Varying an antibody Fv against IS222

The target is a protein from IS222, an insertion sequence of the IS3 family from Pasteurellaceae, and may be a single domain of the full protein.

Target sequence: MVKLFTPEYKKQCVDMVLEGKHSVTQVCKMMRVSQSALNRWRRQFLAEQQGITPTAPAISAEQREIQRLRAENEQLRSDNALLKKVSAFLLEKS

The starting binder is an antibody Fv: VH: QVQLQESGPGLVKPSQTLSLTCSFSGFSLSTFGVGVGWIRQPSGKGLEWLAHINSRDVKHYNPSLKSRLTISKDTSKNQVSLKITSVTAADTAVYFCAHLDALVNSFSYWGQGTLVTVSS VL: DIQMTQSTSSLSASVGDRVTITCRASQSVDLDLNWYQQKPGKAVKLLIYYTDHLQSGVPSRFSGSGSGTDYTLTISSLQQEDFATYFCQQANDYPWTFGQGTKLEIK

This is the structural model for those sequences.
Amino acid sequence: MVKLFTPEYKKQCVDMVLEGKHSVTQVCKMMRVSQSALNRWRRQFLAEQQGITPTAPAISAEQREIQRLRAENEQLRSDNALLKKVSAFLLEKS
Amino acid sequence: QVQLQESGPGLVKPSQTLSLTCSFSGFSLSTFGVGVGWIRQPSGKGLEWLAHINSRDVKHYNPSLKSRLTISKDTSKNQVSLKITSVTAADTAVYFCAHLDALVNSFSYWGQGTLVTVSS
Amino acid sequence: DIQMTQSTSSLSASVGDRVTITCRASQSVDLDLNWYQQKPGKAVKLLIYYTDHLQSGVPSRFSGSGSGTDYTLTISSLQQEDFATYFCQQANDYPWTFGQGTKLEIK
């Protein structure tokens, strides 16, 4: 069975590692996640801290905001392109 | 740039308390996931982890010395201190402090080390 | 306690050689394995963290690999400045432990 985890849950697991009270193995037991999953999230978070935006939903708040802004920018560019086409059509009627 | 520097007494008599201070710059102990650790090396021997402390005041000690070790921090002064009670000749070593990155559990940057000799 | 074993305590090689240093853990350390370099009179330097990540400022001839209990540090083309002692260290479980070191001597 494939278990899907939210970015928020992944962040909680990474935060438990950063807090340092528990070993990585203990965090896995407490959060009921495999070591391979937690290692994958630690590697992703490391890349995000180095400024790399992932293709999957980001774990860090900063990278999630970058992803949100890029999606909004793409939508605004699409809207602007449509408005330019409409404007050109209206000028032809004059 | 990250820099760490150890300071200590150089010479300590047996049964006394050894006090070490790590002064650092280029990072803050207010940053989540950041810590400072202490590692020692007897002459011609390997490295031994002693203790570390992080920004949340979480402390870990090597159990082989736990009853004798105390680690503390002063975040505003960028300092971490280590005390070792009841020293013997076995505590003669070079003592290092180092920046800890808790995400990957590594000592990323080290001081140059300070020699402490326990001699009567 | 997790015991870290570096089976070779001393190793001689020539400039240009490919050198491999091994480290074995008494139980799985699940990629929480770091490599350090120590030269006489100098601060200890982190080379590789988290098995295979190169620390900033470390030459690309250094690489790390491994999984479970068996880990290696590789120097692809040995240079004169690589004369040093190399330590592995696990941080998967407390107490954190180091291997005893491998001294690399240049012929």
């Amino acid at each position: 069975m494939v278990k899907l985890f939210t970015p928020e849950y992944k962040k909680q697991c990474v935060d438990m590692v950063l807090e340092g009270k528990h070993s990585v193995t203990q965090v896995c037991k407490m959060m009921r996640v495999s070591q391979s999953a937690l290692n994958r999230w630690r590697r992703q978070f490391l890349a995000e801290q180095q400024g790399i935006t992932p293709t999957a939903p980001a774990i860090s708040a900063e990278q999630r905001e970058i992803q949100r802004l890029r999606a909004e920018n793409e939508q605004l560019r699409s809207d602007n392109a449509l408005l330019k086409k409409v404007s050109a059509f209206l000028l032809e009627k004059s | 740039q990250v820099q760490l520097q150890e300071s200590g007494p150089g010479l300590v008599k047996p049964s006394q308390t050894l006090s070490l201070t790590c002064s650092f710059s280029g990072f803050s102990l207010s940053t989540f996931g950041v810590g400072v650790g202490w590692i020692r090396q007897p002459s011609g021997k390997g490295l031994e982890w002693l203790a570390h402390i992080n920004s949340r005041d979480v402390k870990h000690y090597n159990p082989s010395l736990k009853s004798r070790l105390t680690i503390s921090k002063d975040t505003s002064k960028n300092q971490v201190s280590l005390k070792i009670t009841s020293v013997t000749a076995a505590d003669t070593a070079v003592y290092f402090c180092a920046h800890l990155d808790a995400l990957v559990n590594s000592f990323s940057y080290w001081g140059q080390g300070t020699l402490v000799t326990v001699s009567s | 306690d997790i015991q870290m074993t570096q089976s070779t305590s001393s190793l001689s090689a020539s400039v240009g050689d490919r050198v491999t240093i091994t480290c074995r853990a008494s139980q799985s350390v699940d990629l929480d394995l770091n490599w350090y370099q120590q030269k006489p009179g100098k601060a200890v330097k982190l080379l590789i963290y988290y098995t295979d990540h190169l620390q900033s400022g470390v030459p690309s001839r250094f690489s790390g690999s491994g999984s479970g209990t068996d880990y290696t540090l590789t120097i692809s083309s040995l240079q004169q400045e690589d004369f040093a002692t190399y330590f592995c260290q696990q941080a998967n479980d407390y107490p954190w432990t180091f291997g005893q070191g491998t001294k690399l001597e240049i012929k």

Residues are numbered sequentially along each chain, without an antibody numbering scheme. The site on the target is mostly helical. On one side, Asp15, Leu18 and Glu19 lead into a loop running from Gly20 to Ser23, followed by Val24 and Thr25. On the other lie the polar Gln35 and Asn39, the positively charged Arg42 and Arg43, and the hydrophobic Phe45 and Leu46.

The structures are computed models, so every effect on binding is a prediction rather than a measurement. Each mutant is built from, and compared with, the best design so far, the incumbent.

Does glycine in place of light-chain Tyr50 improve recognition of the target? No, predicted recognition worsens greatly. This CDR-L2 tyrosine hydrogen-bonds to the target's Asn39, through both backbone and side chain, and rests against Arg42 and Arg43. Glycine has no side chain to do that work, which probably explains the loss, although the mutant cannot be placed reliably on the target.

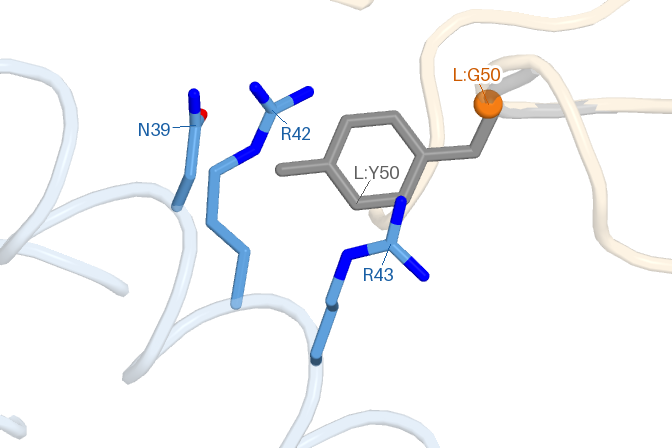
Glycine in place of light-chain Tyr50, overlaid on the earlier pose, with the old side chain gray, the new residue orange and the target's Asn39, Arg42 and Arg43 blue. The close-ups each come from a single predicted structure, whose polar contacts are dashed; the discussion ignores those that don't recur across predictions.

How would you rate tyrosine in place of light-chain His53? Beneficial to binding, the prediction says. Both rings, in CDR-L2, lie against the target's Arg43 and Leu46, while light-chain Tyr50 slips away from the target's Arg42 in the mutant. With no new partner gained, the inference is that the larger ring covers the same patch better. This mutant becomes the incumbent.

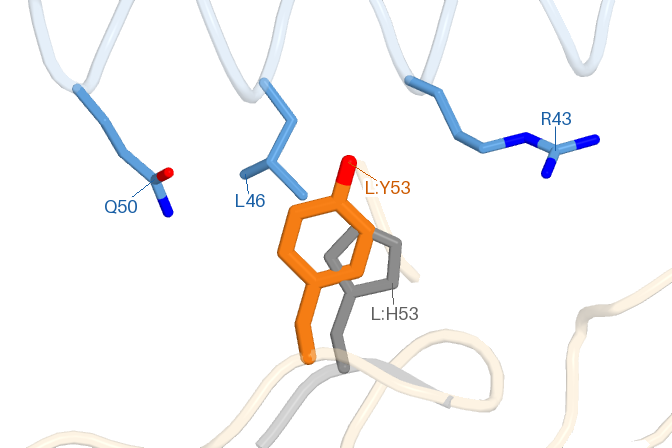
Tyrosine in place of light-chain His53, with the target's Arg43, Leu46 and Gln50.

What would you expect from asparagine in place of heavy-chain Phe32 together with glutamate in place of heavy-chain Val58? Much weaker predicted binding. The CDR-H1 phenylalanine covers the target's Asp15, Leu18 and Glu19, whereas asparagine finds no lasting contact. In CDR-H2, glutamate keeps valine's contact with the target's Lys21 and adds Gly20, but brings a negative charge near Glu19. Lost packing and repulsion are both plausible causes, and this pair cannot separate them.

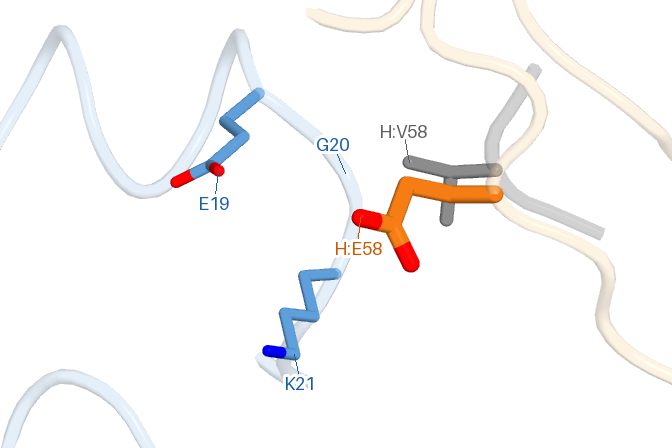
Glutamate in place of heavy-chain Val58, with the target's Glu19, Gly20 and Lys21.

Does the mutant with aspartate in place of heavy-chain Asn105 outperform the incumbent? No, it is predicted to bind far worse. This CDR-H3 asparagine only grazes the target's Val24 and Arg42. An acid near an arginine may look attractive, yet the mutant settles into no dependable bound arrangement. Perhaps the charge is costly to strip of water here, but the contacts do not establish that.

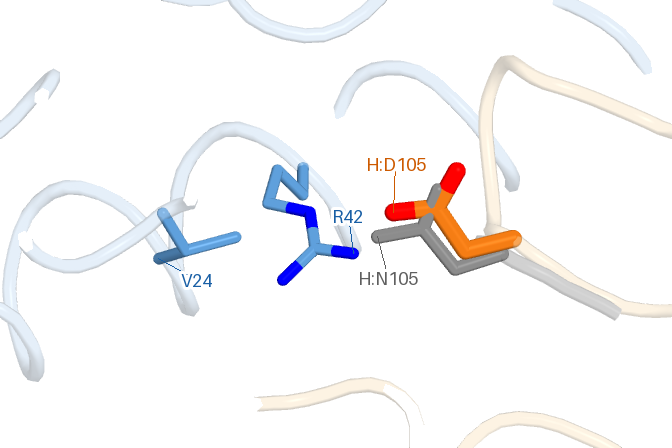
Aspartate in place of heavy-chain Asn105, overlaid on the earlier pose, with the target's Val24 and Arg42.

Would you say asparagine in place of heavy-chain His60 raises binding? It does, in the prediction. Either CDR-H2 side chain hydrogen-bonds to the backbone of the target's Gly20, so the differences lie elsewhere. Light-chain Asn92 gains a backbone-to-backbone hydrogen bond with the target's Val24, and light-chain Leu31 and Tyr50 meet the target's Asn39 and Arg42 respectively, while light-chain Tyr49 leaves the target's Leu46. The smaller residue may let the whole Fv seat better. The change is carried forward.

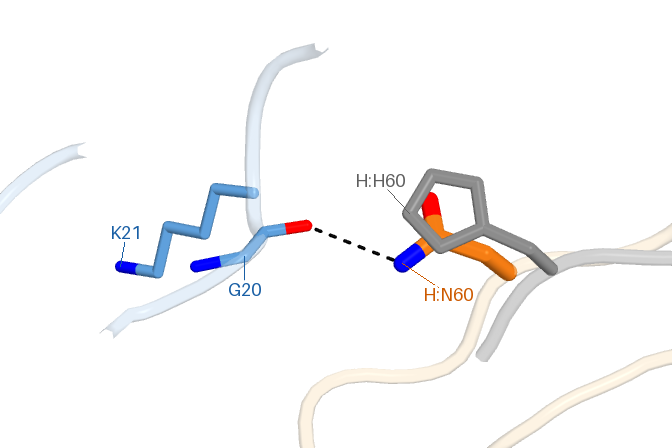
Asparagine in place of heavy-chain His60, with the target's Gly20 and Lys21.

Does aspartate in place of heavy-chain Arg56 give better recognition? No, computed recognition falls sharply. The CDR-H2 arginine makes only glancing contact with the target's Glu19, but charges act at a distance. Reversing this one plausibly turns attraction into repulsion, though the mutant yields no trustworthy pose in which to check.

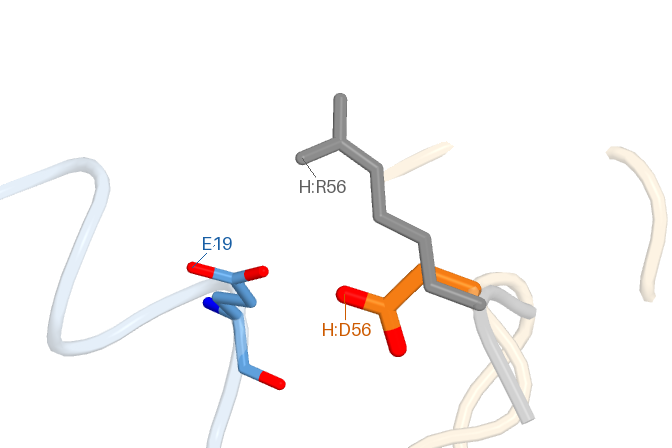
Aspartate in place of heavy-chain Arg56, overlaid on the earlier pose, with the target's Glu19.

How does arginine in place of heavy-chain Phe32 rate? Roughly neutral for predicted binding. Arginine keeps the ring's contact with the target's Leu18 and trades packing against Asp15 and Glu19 for a salt bridge to Asp15, while approaching the target's positive Lys11. Light-chain Tyr50 and Asp93 also pick up the target's Leu46 and Thr25 respectively. Gains and costs appear to cancel, and phenylalanine stays.

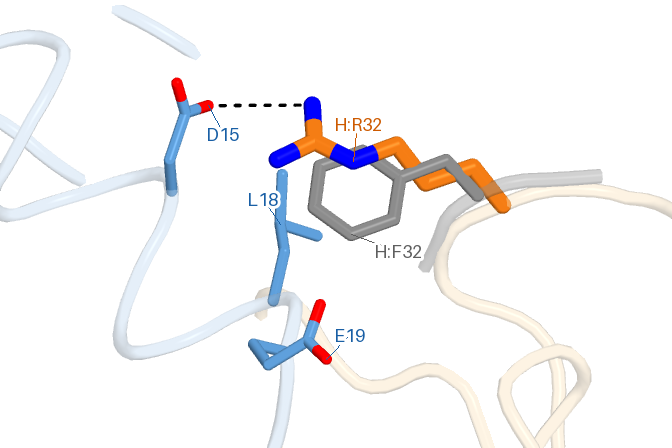
Arginine in place of heavy-chain Phe32, with the target's Asp15, Leu18 and Glu19.

What, if anything, should isoleucine in place of heavy-chain Val58 and threonine in place of heavy-chain Val104 do to binding? They are predicted to weaken it greatly. Isoleucine meets the target's Lys21 as valine does, and in CDR-H3 threonine, like valine, just brushes the target's Arg42 and Leu46. Farther off, light-chain Leu31 loses the target's Asn39, and light-chain Asn92 its backbone bond to the target's Val24. The local contacts do not explain so large a loss, and neither change can be singled out.

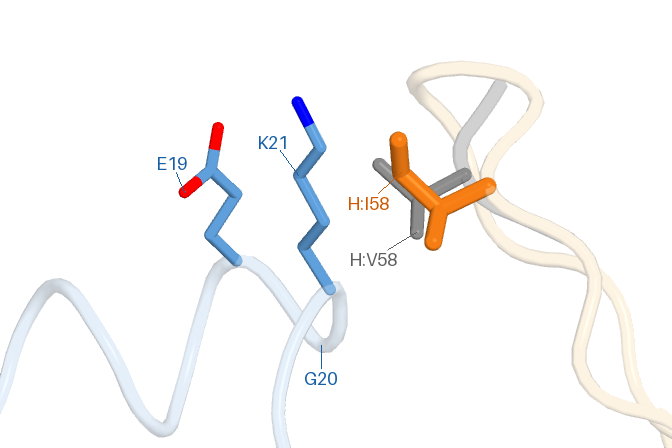
Isoleucine in place of heavy-chain Val58, with the target's Glu19, Gly20 and Lys21.

Does a mutant with tryptophan in place of light-chain Tyr53 and asparagine in place of light-chain Asp93 beat the incumbent? No, its modelled binding is far poorer. Tryptophan still lies on the target's Arg43 and Leu46, and the CDR-L3 asparagine preserves a hydrogen bond to the target's Ser23. Light-chain Tyr49 regains the target's Leu46, but light-chain Leu31 and Asn92 lose their respective links to the target's Asn39 and Val24. Either added bulk or lost charge could be shifting the fit.

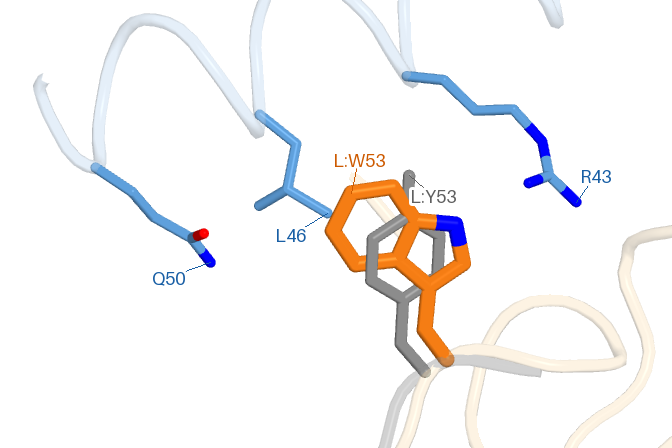
Tryptophan in place of light-chain Tyr53, with the target's Arg43, Leu46 and Gln50.

Does tryptophan in place of heavy-chain Leu103 raise binding? It doesn't; predicted binding drops steeply. This CDR-H3 leucine nestles among the target's Leu18, Arg42, Phe45 and Leu46, its backbone hydrogen-bonded to Arg42. Tryptophan keeps Leu18 and Phase45 and reaches Gln49, but gives up Arg42 and Leu46. Heavy-chain Phe32 and Ala102 lose packing too, despite new contacts from heavy-chain Val58 and light-chain Asp30. The ring seems too large for this hollow.

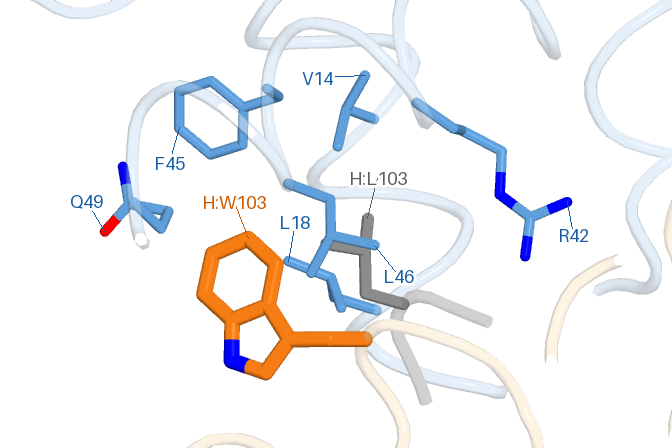
Tryptophan in place of heavy-chain Leu103, with the target's Leu18, Arg42, Phe45, Leu46 and Gln49.

Do glycines in place of light-chain Asp30 and Ala91 improve recognition? Yes, predicted recognition improves. The CDR-L1 aspartate hydrogen-bonds to the target's Gln35 and, through its backbone, Asn39; glycine scarcely reaches either. In CDR-L3, alanine and glycine alike only skim the target's Val24. Meanwhile the target's Arg43 gains packing from light-chain Leu31 and a hydrogen bond from light-chain Tyr53, losing one from the backbone of light-chain Tyr50. Glycine may let the loops settle more comfortably, though the credit belongs to the pair. Both changes join the incumbent.

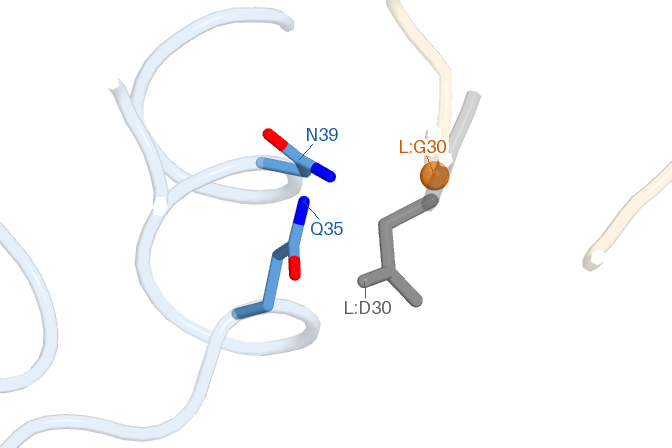
Glycine in place of light-chain Asp30, with the target's Gln35 and Asn39.

How would you judge isoleucine in place of light-chain Asp32? Harmful to computed binding. The CDR-L1 aspartate forms a salt bridge with the target's Arg42. Isoleucine lies against that arginine and the target's Val24, but its hydrocarbon probably cannot repay the lost charge pairing. Light-chain Leu31 also leaves the target's Arg43, and light-chain Tyr50 exchanges a hydrogen bond to the target's Asn39 backbone for one to Arg43.

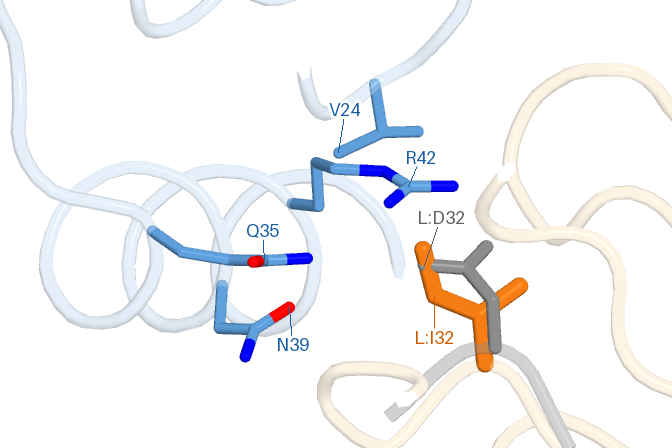
Isoleucine in place of light-chain Asp32, with the target's Val24, Gln35, Asn39 and Arg42.

What would you expect tryptophan in place of heavy-chain Asn105 to do to binding strength? The prediction is that it weakens it. Where asparagine sits at the fringe of the target's Val24 and Arg42, tryptophan reaches Gly20, and light-chain Leu31 loses the target's Arg43. Since aspartate also fares poorly here, the position appears to suit a modest, uncharged side chain.

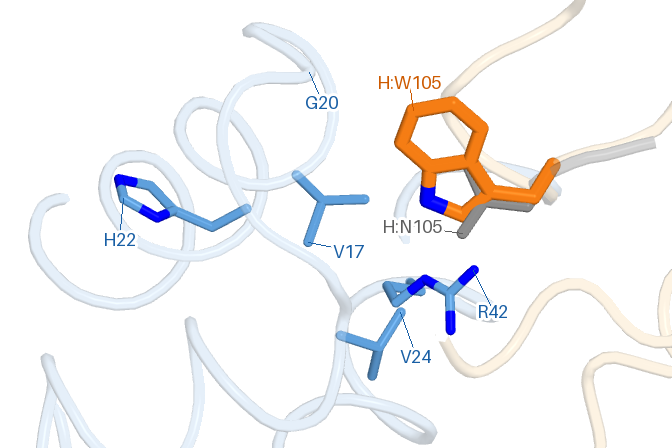
Tryptophan in place of heavy-chain Asn105, with the target's Gly20, Val24 and Arg42.

Does the mutant with isoleucine in place of light-chain Asn92 outperform the incumbent? No, they are predicted to bind alike. The CDR-L3 backbone bond to the target's Val24 survives, while hydrogen bonds to its Thr25 and Gln35 give way to packing against Val24. Light-chain Tyr50 also loses its bond to the target's Asn39 backbone. The hydrophobic contact may offset these polar losses. Asparagine is retained.

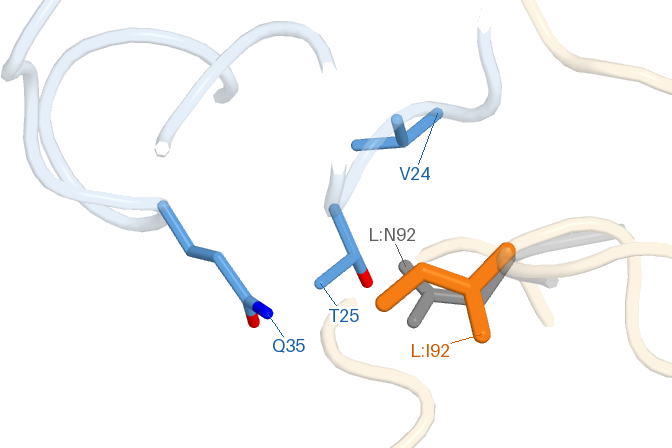
Isoleucine in place of light-chain Asn92, with the target's Val24, Thr25 and Gln35.

Would glutamine in place of heavy-chain Val104, with asparagine in place of light-chain Leu31, raise binding? No, the pair lowers predicted binding greatly. Glutamine remains as marginal as valine beside the target's Arg42 and Leu46. In CDR-L1, asparagine largely abandons leucine's packing against the target's Asn39 and Arg43. Light-chain Tyr53 loses its bond to that arginine and heavy-chain Phe32 leaves the target's Asp15, although light-chain Tyr49 and Tyr50 gain contacts. Uncovering Arg43 may matter, but both mutants that make heavy-chain Val104 polar fare badly, so the cause stays open.

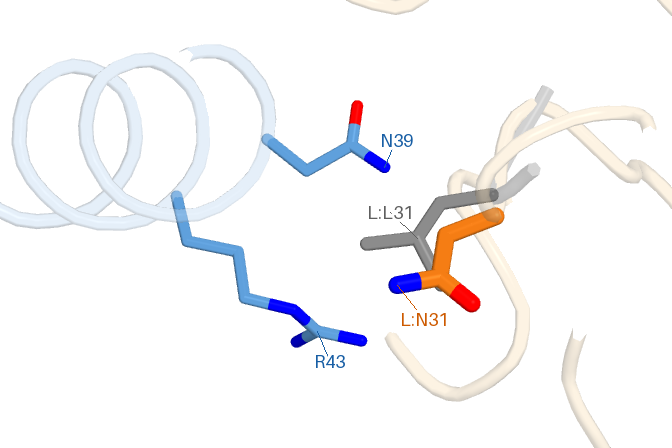
Asparagine in place of light-chain Leu31, with the target's Asn39 and Arg43.

Is recognition improved by valine in place of heavy-chain Leu103 and isoleucine in place of light-chain Tyr50? No, it is predicted to be much worse. Valine retains all of leucine's partners. Isoleucine holds the target's Arg43, adding a backbone hydrogen bond, but lacks tyrosine's bonds to Asn39 and its cover of Arg42. Among other shifts, light-chain Leu31 and Tyr53 lose packing. The missing tyrosine is a natural suspect, given the glycine result there, though the shorter heavy-chain residue could contribute.

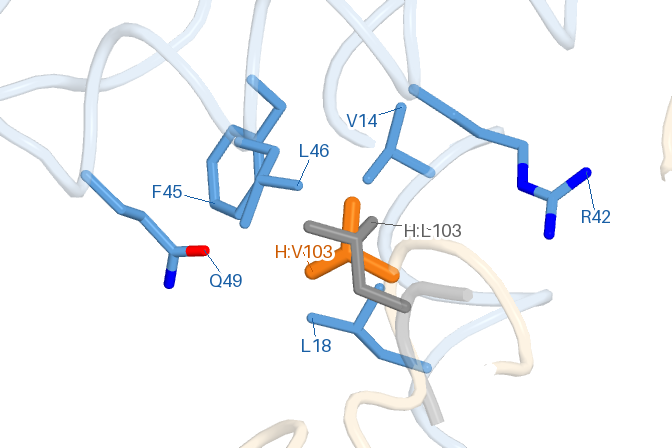
Valine in place of heavy-chain Leu103, with the target's Leu18, Arg42, Phe45 and Leu46.

How would you rate glutamine in place of light-chain Asp32 with serine in place of light-chain Tyr94? Very harmful to predicted binding. Glutamine reduces the salt bridge with the target's Arg42 to a hydrogen bond, and in CDR-L3 serine fails to keep tyrosine's contact with the target's Ser23. Light-chain Leu31 and Tyr53 lose contacts as light-chain Gly30 and Tyr49 gain some. The result fits a preference for an acid beside Arg42, but the lost ring may share the blame.

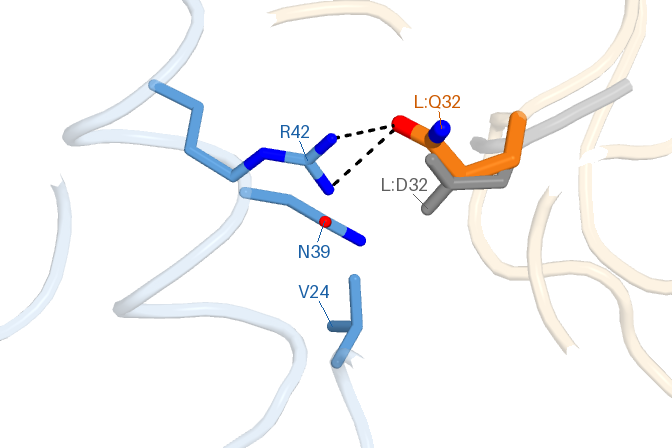
Glutamine in place of light-chain Asp32, with the target's Val24, Asn39 and Arg42.

The best design overall carries asparagine in place of heavy-chain His60, tyrosine in place of light-chain His53, and glycines in place of light-chain Asp30 and Ala91. It is predicted to bind far better than the start, with a confidently modelled interface.

Final sequence: VH: QVQLQESGPGLVKPSQTLSLTCSFSGFSLSTFGVGVGWIRQPSGKGLEWLAHINSRDVKNYNPSLKSRLTISKDTSKNQVSLKITSVTAADTAVYFCAHLDALVNSFSYWGQGTLVTVSS VL: DIQMTQSTSSLSASVGDRVTITCRASQSVGLDLNWYQQKPGKAVKLLIYYTDYLQSGVPSRFSGSGSGTDYTLTISSLQQEDFATYFCQQGNDYPWTFGQGTKLEIK

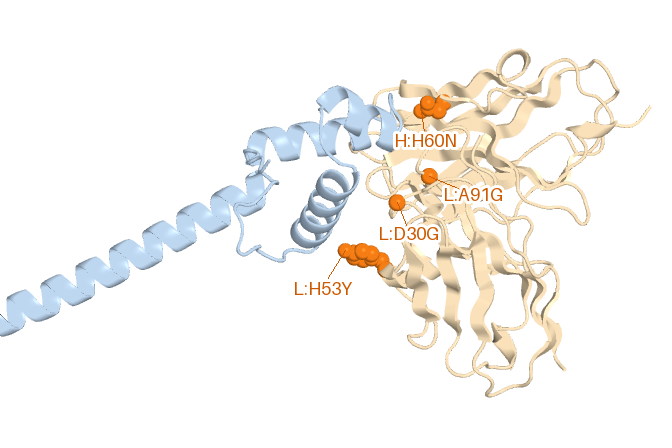
The final complex, with the target pale blue, the binder pale orange and the side chains that differ from the start as orange spheres.

What, then, does this target want? Around its Asn39, Arg42 and Arg43, the predictions favor acids and aromatic rings that can hydrogen-bond: light-chain Asp32, Tyr50 and Tyr53. Light-chain Leu31 adds packing, and light-chain Asp52, never varied, pairs with the target's Arg43. The target's Leu18, Phase45 and Leu46 suit a medium-sized hydrophobic residue, heavy-chain Leu103. Along the target's loop and just beyond, the favored design uses a small amide at heavy-chain position 60 and the backbone of light-chain position 92, with glycines paired at light-chain positions 30 and 91. Arginine is tolerated at heavy-chain position 32, as is isoleucine at light-chain position 92.

The predictions disfavor acids at heavy-chain positions 56 and 105, tryptophan at heavy-chain positions 103 and 105, and removing the ring of light-chain Tyr50 or the charge of light-chain Asp32. Less certainly, they also argue against making heavy-chain Val104 polar, even though it hardly meets the target.